# Tuning a nanobody against a Chitinophagaceae endonuclease domain

A glutamine on a helix near the target's C-terminus touched all three CDR loops of the starting nanobody. The target was an endonuclease domain-containing protein from Chitinophagaceae, possibly one domain of a longer chain. Every structure and outcome here was computed, and none was measured at the bench.

Target sequence: MEAPKKRHGYYHASASQFVGRLSFAQQHRQGPTKAERALWQKLKGNKICGCAFRRQFIIDRYIVDFVCLDRRLIIEVDGDYHLTLEQMERDKERADDLEALGFRVIRFRNEEVLQRMHQVLQVITKHLLNPHTPQS

Starting nanobody: QVQLVESGGGLVQAGGSLRLSCVVSGSISSTYVMGWYRQAPGKQRELVAAIFSDGDTYYVDSVKGRFTISKDNAKKTVYLQMNSLKPEDTADYFCNLLDLSRDIPSVWGQGTQVTVSS

The two are predicted to dock like this:
Amino acid sequence: MEAPKKRHGYYHASASQFVGRLSFAQQHRQGPTKAERALWQKLKGNKICGCAFRRQFIIDRYIVDFVCLDRRLIIEVDGDYHLTLEQMERDKERADDLEALGFRVIRFRNEEVLQRMHQVLQVITKHLLNPHTPQS
Amino acid sequence: QVQLVESGGGLVQAGGSLRLSCVVSGSISSTYVMGWYRQAPGKQRELVAAIFSDGDTYYVDSVKGRFTISKDNAKKTVYLQMNSLKPEDTADYFCNLLDLSRDIPSVWGQGTQVTVSS
């Protein structure tokens, strides 16, 4: 199995694809949400289990909110979105693709992060220590 | 300020048992994780077992079924019961506290040596 190409802020994508995706993402980026900023303050600096998190990181064709490459953990912070059938299928395809690359994807709602941060961090820590921890 | 004091290490024959204790002084939040790590000479410090404030536990594969982590909230103490000890368990054992409610670095104890003779 080949090691991830983490040095360029992407995984399983070519350098030219990375540059194109980075440029497009930067042009259309709305900026991180309040919840994303709050969670980043807790994750940055290897503060949780010594794990290095990256944010807005490109994996395959997706931009993920947060990832720890060494532990193969992706964290998504979702706002309020409508659960249409199309949206649910796209979310499932995204999760399936990322899981096929060996990542576990866990999700939190904005309000969970903003109102119950320590519970969010506890769940994250359990997944970092035991990659087979069931998603609550 | 929070401090951790380990005790219970020593010399034991293979197959024997030891119980490590980690006493927490100072205040800790309601949401935390405490763990035991070990470091053998020339090796990196590695996690052995962890216990969360809600009681959930984690063990590395090499110690599952032999080691048990537990806590006594009244005594502010975390224990590591080490059974069926092997020479490869020989290491310095360190207690660690990560307070998930505060934005501070984790706290380490000074360590206690465990030596398992063959």

Numbering runs sequentially along each chain, with no antibody scheme. That glutamine, Q122, shared its helix with the target's H118, Q119, L121, T125, K126 and L129, while K47, I48 and C49 lay in a nearby loop. The nanobody's CDR1 sat by H118, CDR2 covered the stretch from Q122 to L129, and CDR3 bridged helix and loop.

Each variant was built on the best design so far, the incumbent, and compared with it. Mutations always refer to the nanobody.

## 1. D103S

In CDR3, D103 formed a salt bridge with the target's K47. Swapping it for serine left predicted binding about the same, and the starting design stayed. S103 lay against the target's K42 instead. The salt bridge may have been worth little, as is common for charges exposed to water.

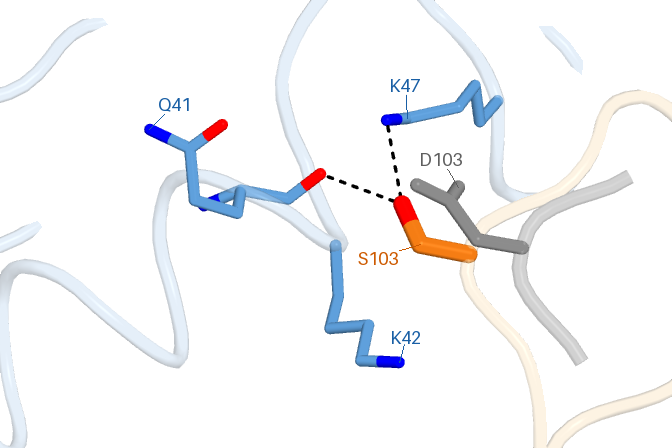
D103S near the target's Q41, K42 and K47, with the old side chain gray, the new one orange and target residues blue. Each close-up shows one of several predicted models, with close polar atoms joined by dashes; a bond that most other predictions lack is treated as absent in the text.

## 2. F52M/L100F

F52 in CDR2 lay across the target's Q122, T125, K126 and L129, while L100 in CDR3 touched L121 and Q122. This pair was predicted to diminish binding sharply. No reliable pose emerged, so neither losing a ring at 52 nor adding one at 100 could be blamed alone.

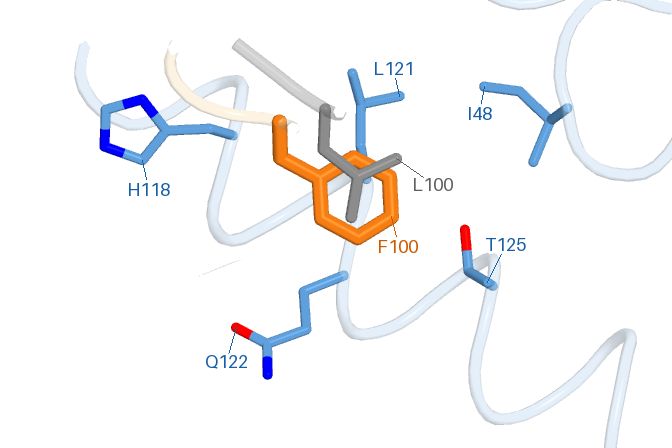
L100F beside the target's I48, H118, L121, Q122 and T125.

## 3. T31L

T31 in CDR1 rested against the target's H118 and Q122. With leucine there, the modelled interface deteriorated. L31 kept both neighbors and the nanobody's S101 reached H118, but its S53 lost a hydrogen bond to Q122. Leucine's shape may have disturbed the polar contacts around that glutamine.

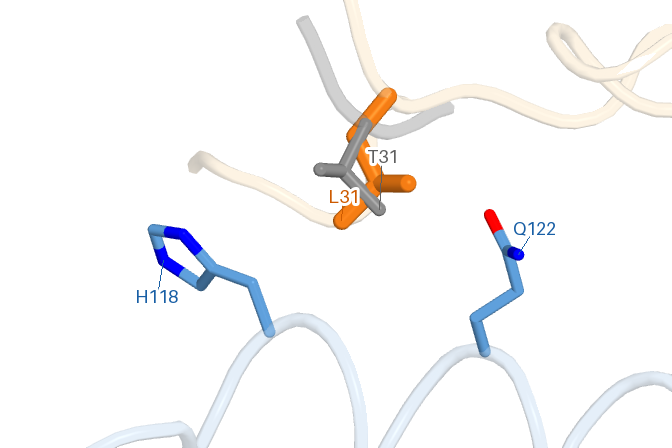
T31L beside the target's H118 and Q122.

## 4. Y32L/D103Q

Y32 in CDR1 only grazed the target's Q122, and D103 paired with K47. The variant underperformed badly in silico, yielding no trustworthy pose. Since serine had been tolerated at 103, the tyrosine may have mattered, perhaps by shaping CDR1, but neither mutation was tested alone.

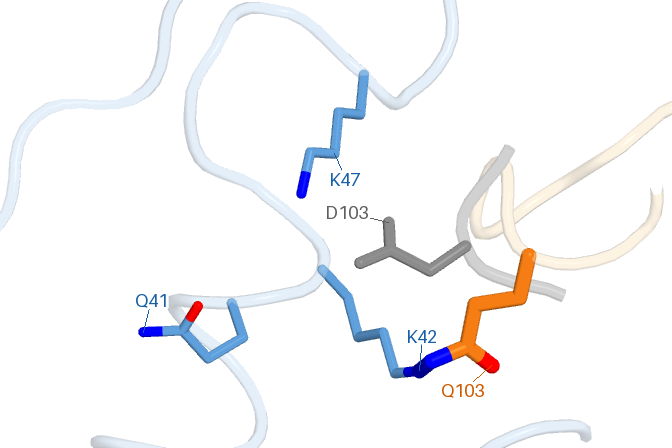
D103Q near the target's Q41, K42 and K47.

## 5. F52Y/D54S

These mutations altered CDR2's F52, on the helix, and D54, which hydrogen-bonded to the target's Q122 and formed a salt bridge with K126. They were expected to reduce affinity. The nanobody docked differently: Y52 touched the target's M88 and K92 and hydrogen-bonded to E89, while S54 found no lasting partner. The added hydroxyl, the missing charge or both may have unsettled the original pose.

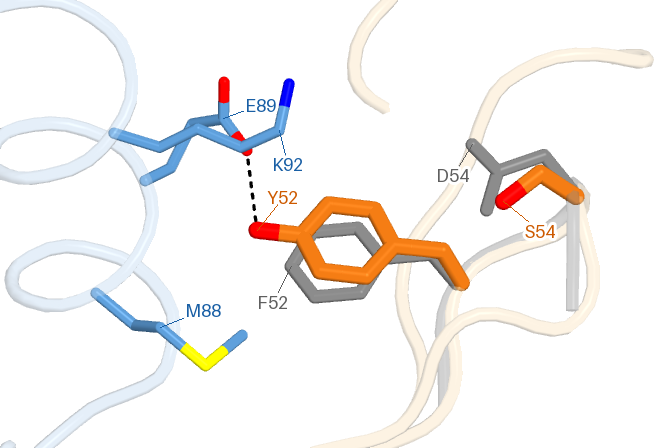
F52Y/D54S with the target's M88, E89 and K92, the old binder overlaid on the new pose.

## 6. T31Q/F52Q

Glutamine replaced both T31, beside the target's H118, and F52, which spanned Q122 to L129. Predicted binding fell steeply, and the nanobody could not be placed with confidence. A flexible polar chain was plausibly a poor substitute for the ring, although T31Q may have contributed.

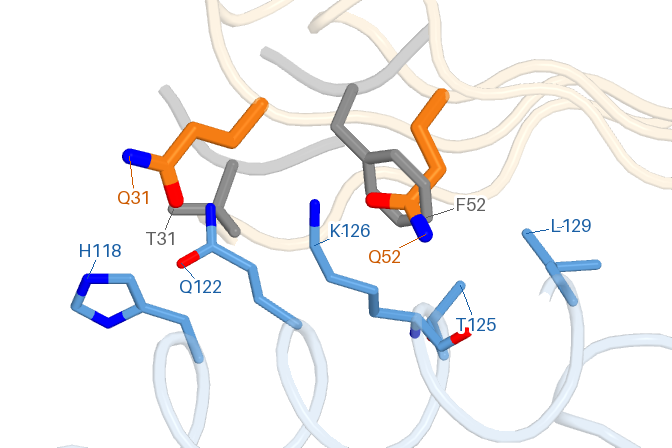
T31Q/F52Q with the target's H118, Q122, T125, K126 and L129.

## 7. F52V/L100I

Here β-branched side chains replaced F52 on the helix and L100 beside the target's L121 and Q122. The variant underperformed in silico. I100 kept leucine's partners, but V52 no longer reached T125 or L129. The nanobody's V33 and A50 picked up those residues, while its framework L47 lost L129 and S53 lost its bond to Q122. Valine was probably too small, with the caveat that two positions changed.

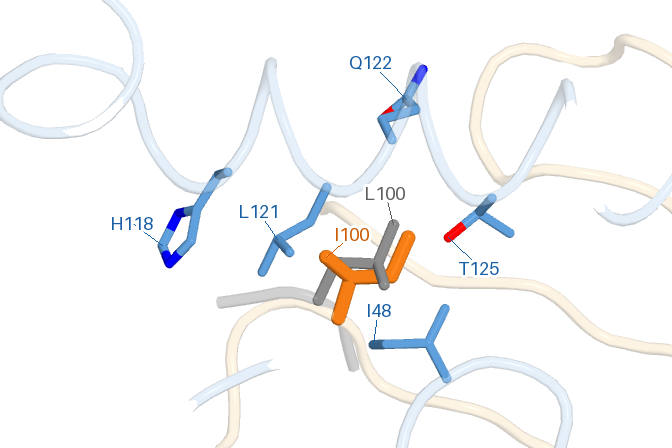
L100I beside the target's I48, H118, L121, Q122 and T125.

## 8. T31Y/L98Q

T31 touched the target's H118 and Q122, and L98 in CDR3 leaned on I48. Together these mutations were predicted to boost binding, and the variant became the incumbent. Y31 hydrogen-bonded to H118. Q98 kept the I48 contact and added hydrogen bonds to the backbone of the target's K47 and C49, although the nanobody's Y58 lost its own to L129.

Loops often leave backbone groups free, and a glutamine amide can pair with them where leucine cannot. That offered a likely explanation, but the credit belonged to the pair.

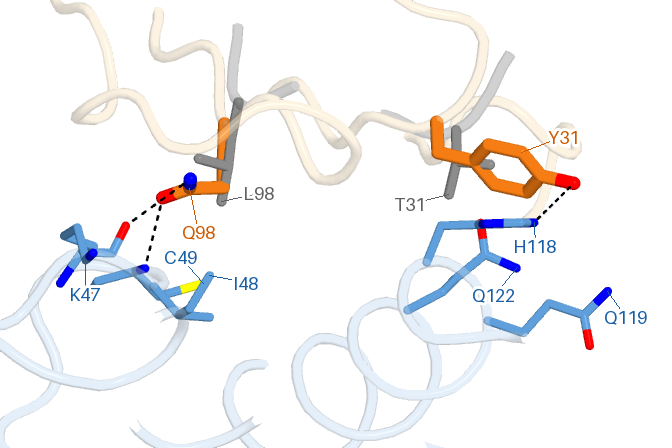
T31Y/L98Q with the target's K47, I48, C49, H118, Q119 and Q122.

## 9. F52L/S101R

F52 still covered the helix, while S101 in CDR3 just brushed the target's K42 and H118. The modelled interface deteriorated severely with this pair. L52 retained only T125 and K126, and R101 gained no firm contact. The nanobody's Y31 lost its hydrogen bond and its L47 lost L129. Reduced helix coverage, or a positive charge near the target's K42, could have been responsible.

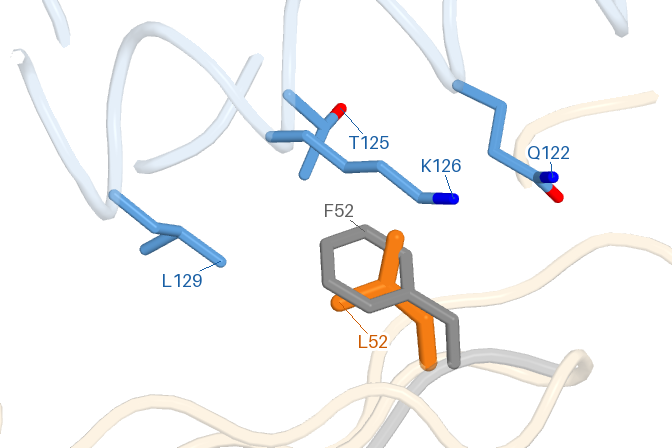
F52L beside the target's Q122, T125, K126 and L129.

## 10. S101Q

S101, at the fringe of the target's K42 and H118, became glutamine. Expected affinity was essentially unchanged, and the incumbent stood. Q101 settled against H118, but the nanobody's Y31 lost its hydrogen bond to that histidine, so gain and loss may have cancelled.

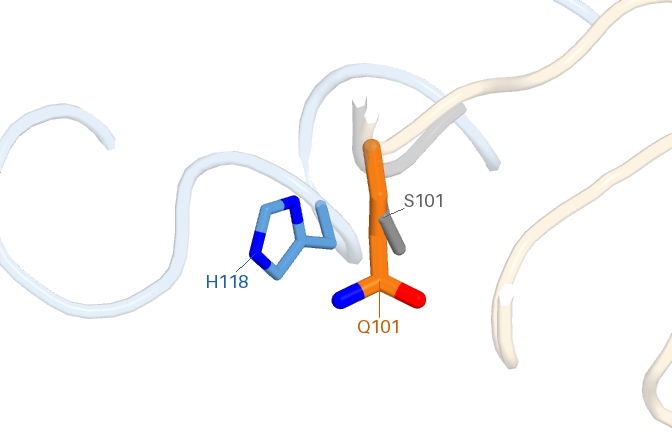
S101Q beside the target's H118.

## 11. F52I/S106Q

Isoleucine replaced F52 on the helix, and glutamine replaced CDR3's S106, which had no stable target partner. The pair was predicted to diminish binding. Q106 only skimmed the target's G50. Like valine, I52 reached Q122 and K126 but missed T125 and L129, and the nanobody's L47 again lost L129. This suggested that hydrophobicity without breadth was insufficient at 52.

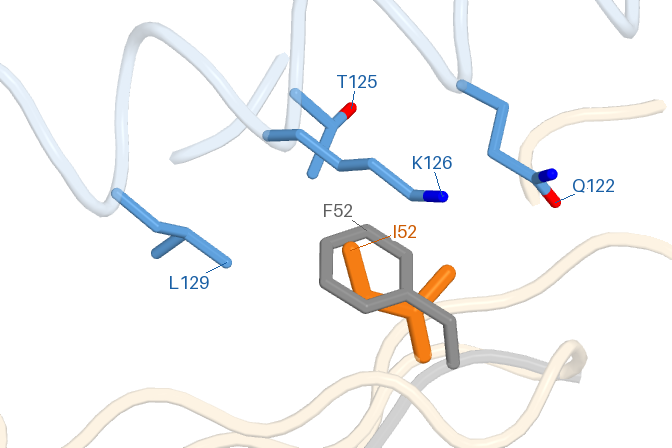
F52I beside the target's Q122, T125, K126 and L129.

## 12. Y58I/S101Q

Y58 in CDR2 lay against the target's L129 and N130, and S101 remained marginal near K42 and H118. This variant outperformed the incumbent in silico and replaced it. I58 touched K126 and N130, while Q101 met H118 and made a backbone hydrogen bond with K42. Because S101Q alone had been neutral, Y58I probably mattered, by itself or in combination. Isoleucine may have suited the hydrocarbon stem of K126.

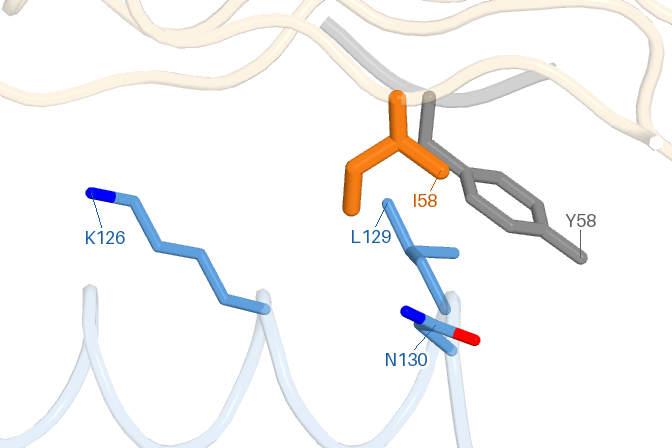
Y58I beside the target's K126, L129 and N130.

## 13. Y31F

Y31 now rested on the target's H118 without a hydrogen bond. Removing its hydroxyl left the modelled interface about as good, so tyrosine stayed. F31 kept the H118 contact, although the nanobody's Q101 lost its bond to K42. Neither that bond nor the hydroxyl appeared essential.

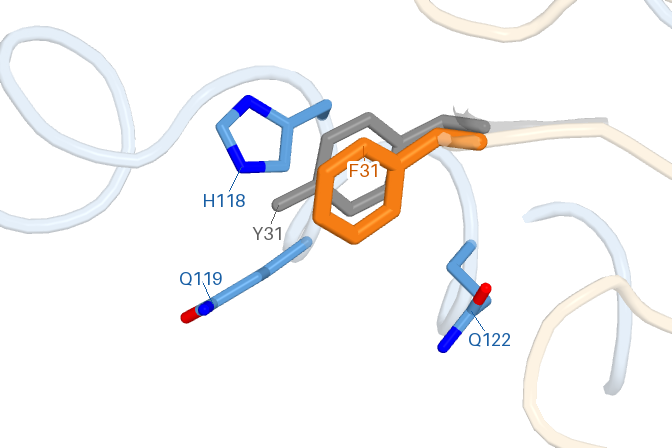
Y31F beside the target's H118, Q119 and Q122.

## 14. F52W

In the incumbent, F52 touched the target's Q122, T125 and K126, but no longer L129. Tryptophan was expected to enhance affinity, and this variant took over. W52 regained L129 and hydrogen-bonded to T125. Elsewhere, the nanobody's Y31 reached Q119 and its Q101 lost the K42 bond.

As a lone mutation, F52W could take the credit. The indole probably suited this partly polar helix face by combining a broad surface with an NH donor.

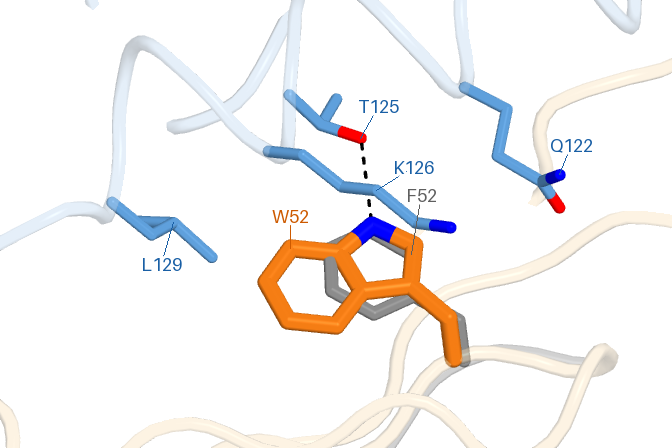
F52W beside the target's Q122, T125, K126 and L129.

## 15. Y31T/I58Y

Both positions reverted to their starting residues. Y31 had been touching the target's H118 and Q122 and hydrogen-bonding to Q119, while I58 now lay on L129. The variant performed about equally in silico, and the incumbent remained. T31 met H118 and Q122, Y58 spread over L129, N130 and P131, and the nanobody's L100 gained T125. With W52 present, these positions may have mattered less, or the reversions may have offset each other.

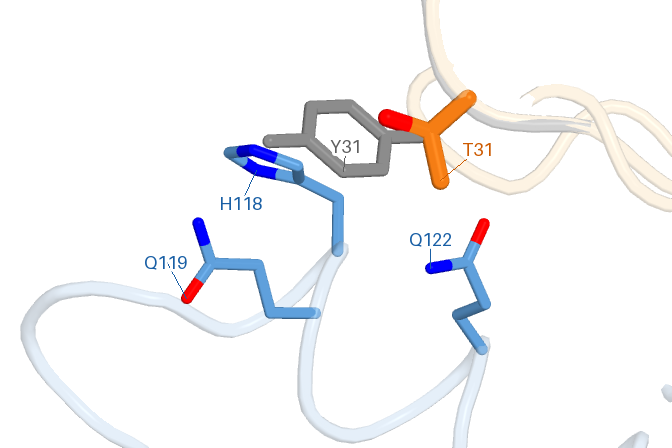
Y31T beside the target's H118, Q119 and Q122.

## 16. V33F/L100A

V33 in CDR1 touched the target's T125, and L100 sat against L121 and Q122. Enlarging one while shrinking the other was expected to reduce affinity greatly. F33 reached C49, T125 and L129, but A100 kept only L121. The nanobody's L47 lost L129, and its D54 lost the hydrogen bond to Q122. The ring may have crowded the interface, or alanine may have left a gap.

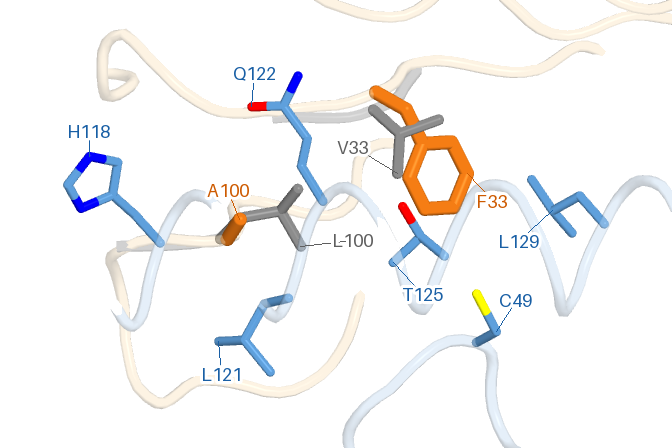
V33F/L100A with the target's C49, H118, L121, Q122, T125 and L129.

## What this target wants

Variant 14 was the best overall, carrying T31Y/F52W/Y58I/L98Q/S101Q. It far outperformed the starting nanobody in silico, with a confidently modelled interface.

Final nanobody: QVQLVESGGGLVQAGGSLRLSCVVSGSISSYYVMGWYRQAPGKQRELVAAIWSDGDTIYVDSVKGRFTISKDNAKKTVYLQMNSLKPEDTADYFCNLQDLQRDIPSVWGQGTQVTVSS

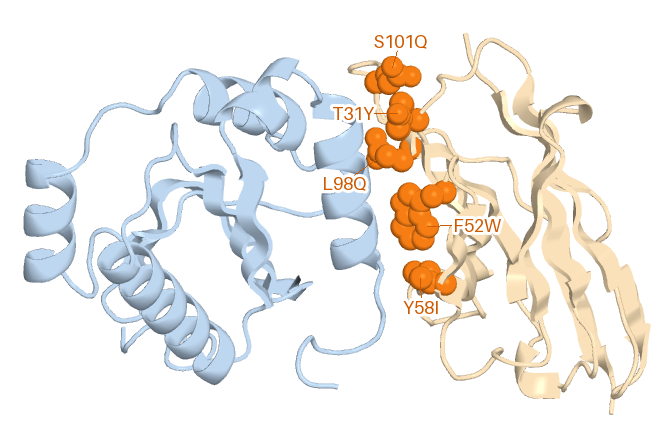
The final complex, with the target pale blue, the nanobody pale orange and side chains that differ from the start as orange spheres.

The predictions favored a broad aromatic at nanobody position 52, ideally tryptophan, spanning the target's Q122, T125, K126 and L129. Around it, the best design used S53 and D54 to hydrogen-bond to Q122, and the acidic D54 and D56 to pair with K126. Its hydrophobic L100 met L121, V33 met T125, and L47 and I58 met L129. Q98 supplied an amide for the backbone of the target's K47 and C49.

The edges looked more forgiving. Position 31 accepted tyrosine, phenylalanine or threonine, 58 isoleucine or tyrosine, 101 serine or glutamine, and 103 aspartate or serine, depending on the background.

The predictions argued against leucine at 31 and against smaller or nonaromatic residues at 52. They also disfavored every variant that altered the nanobody's Y32, V33, D54 or L100. Apart from T31L, those warnings all came from paired mutations, so they call for caution without fixing the blame on any one residue.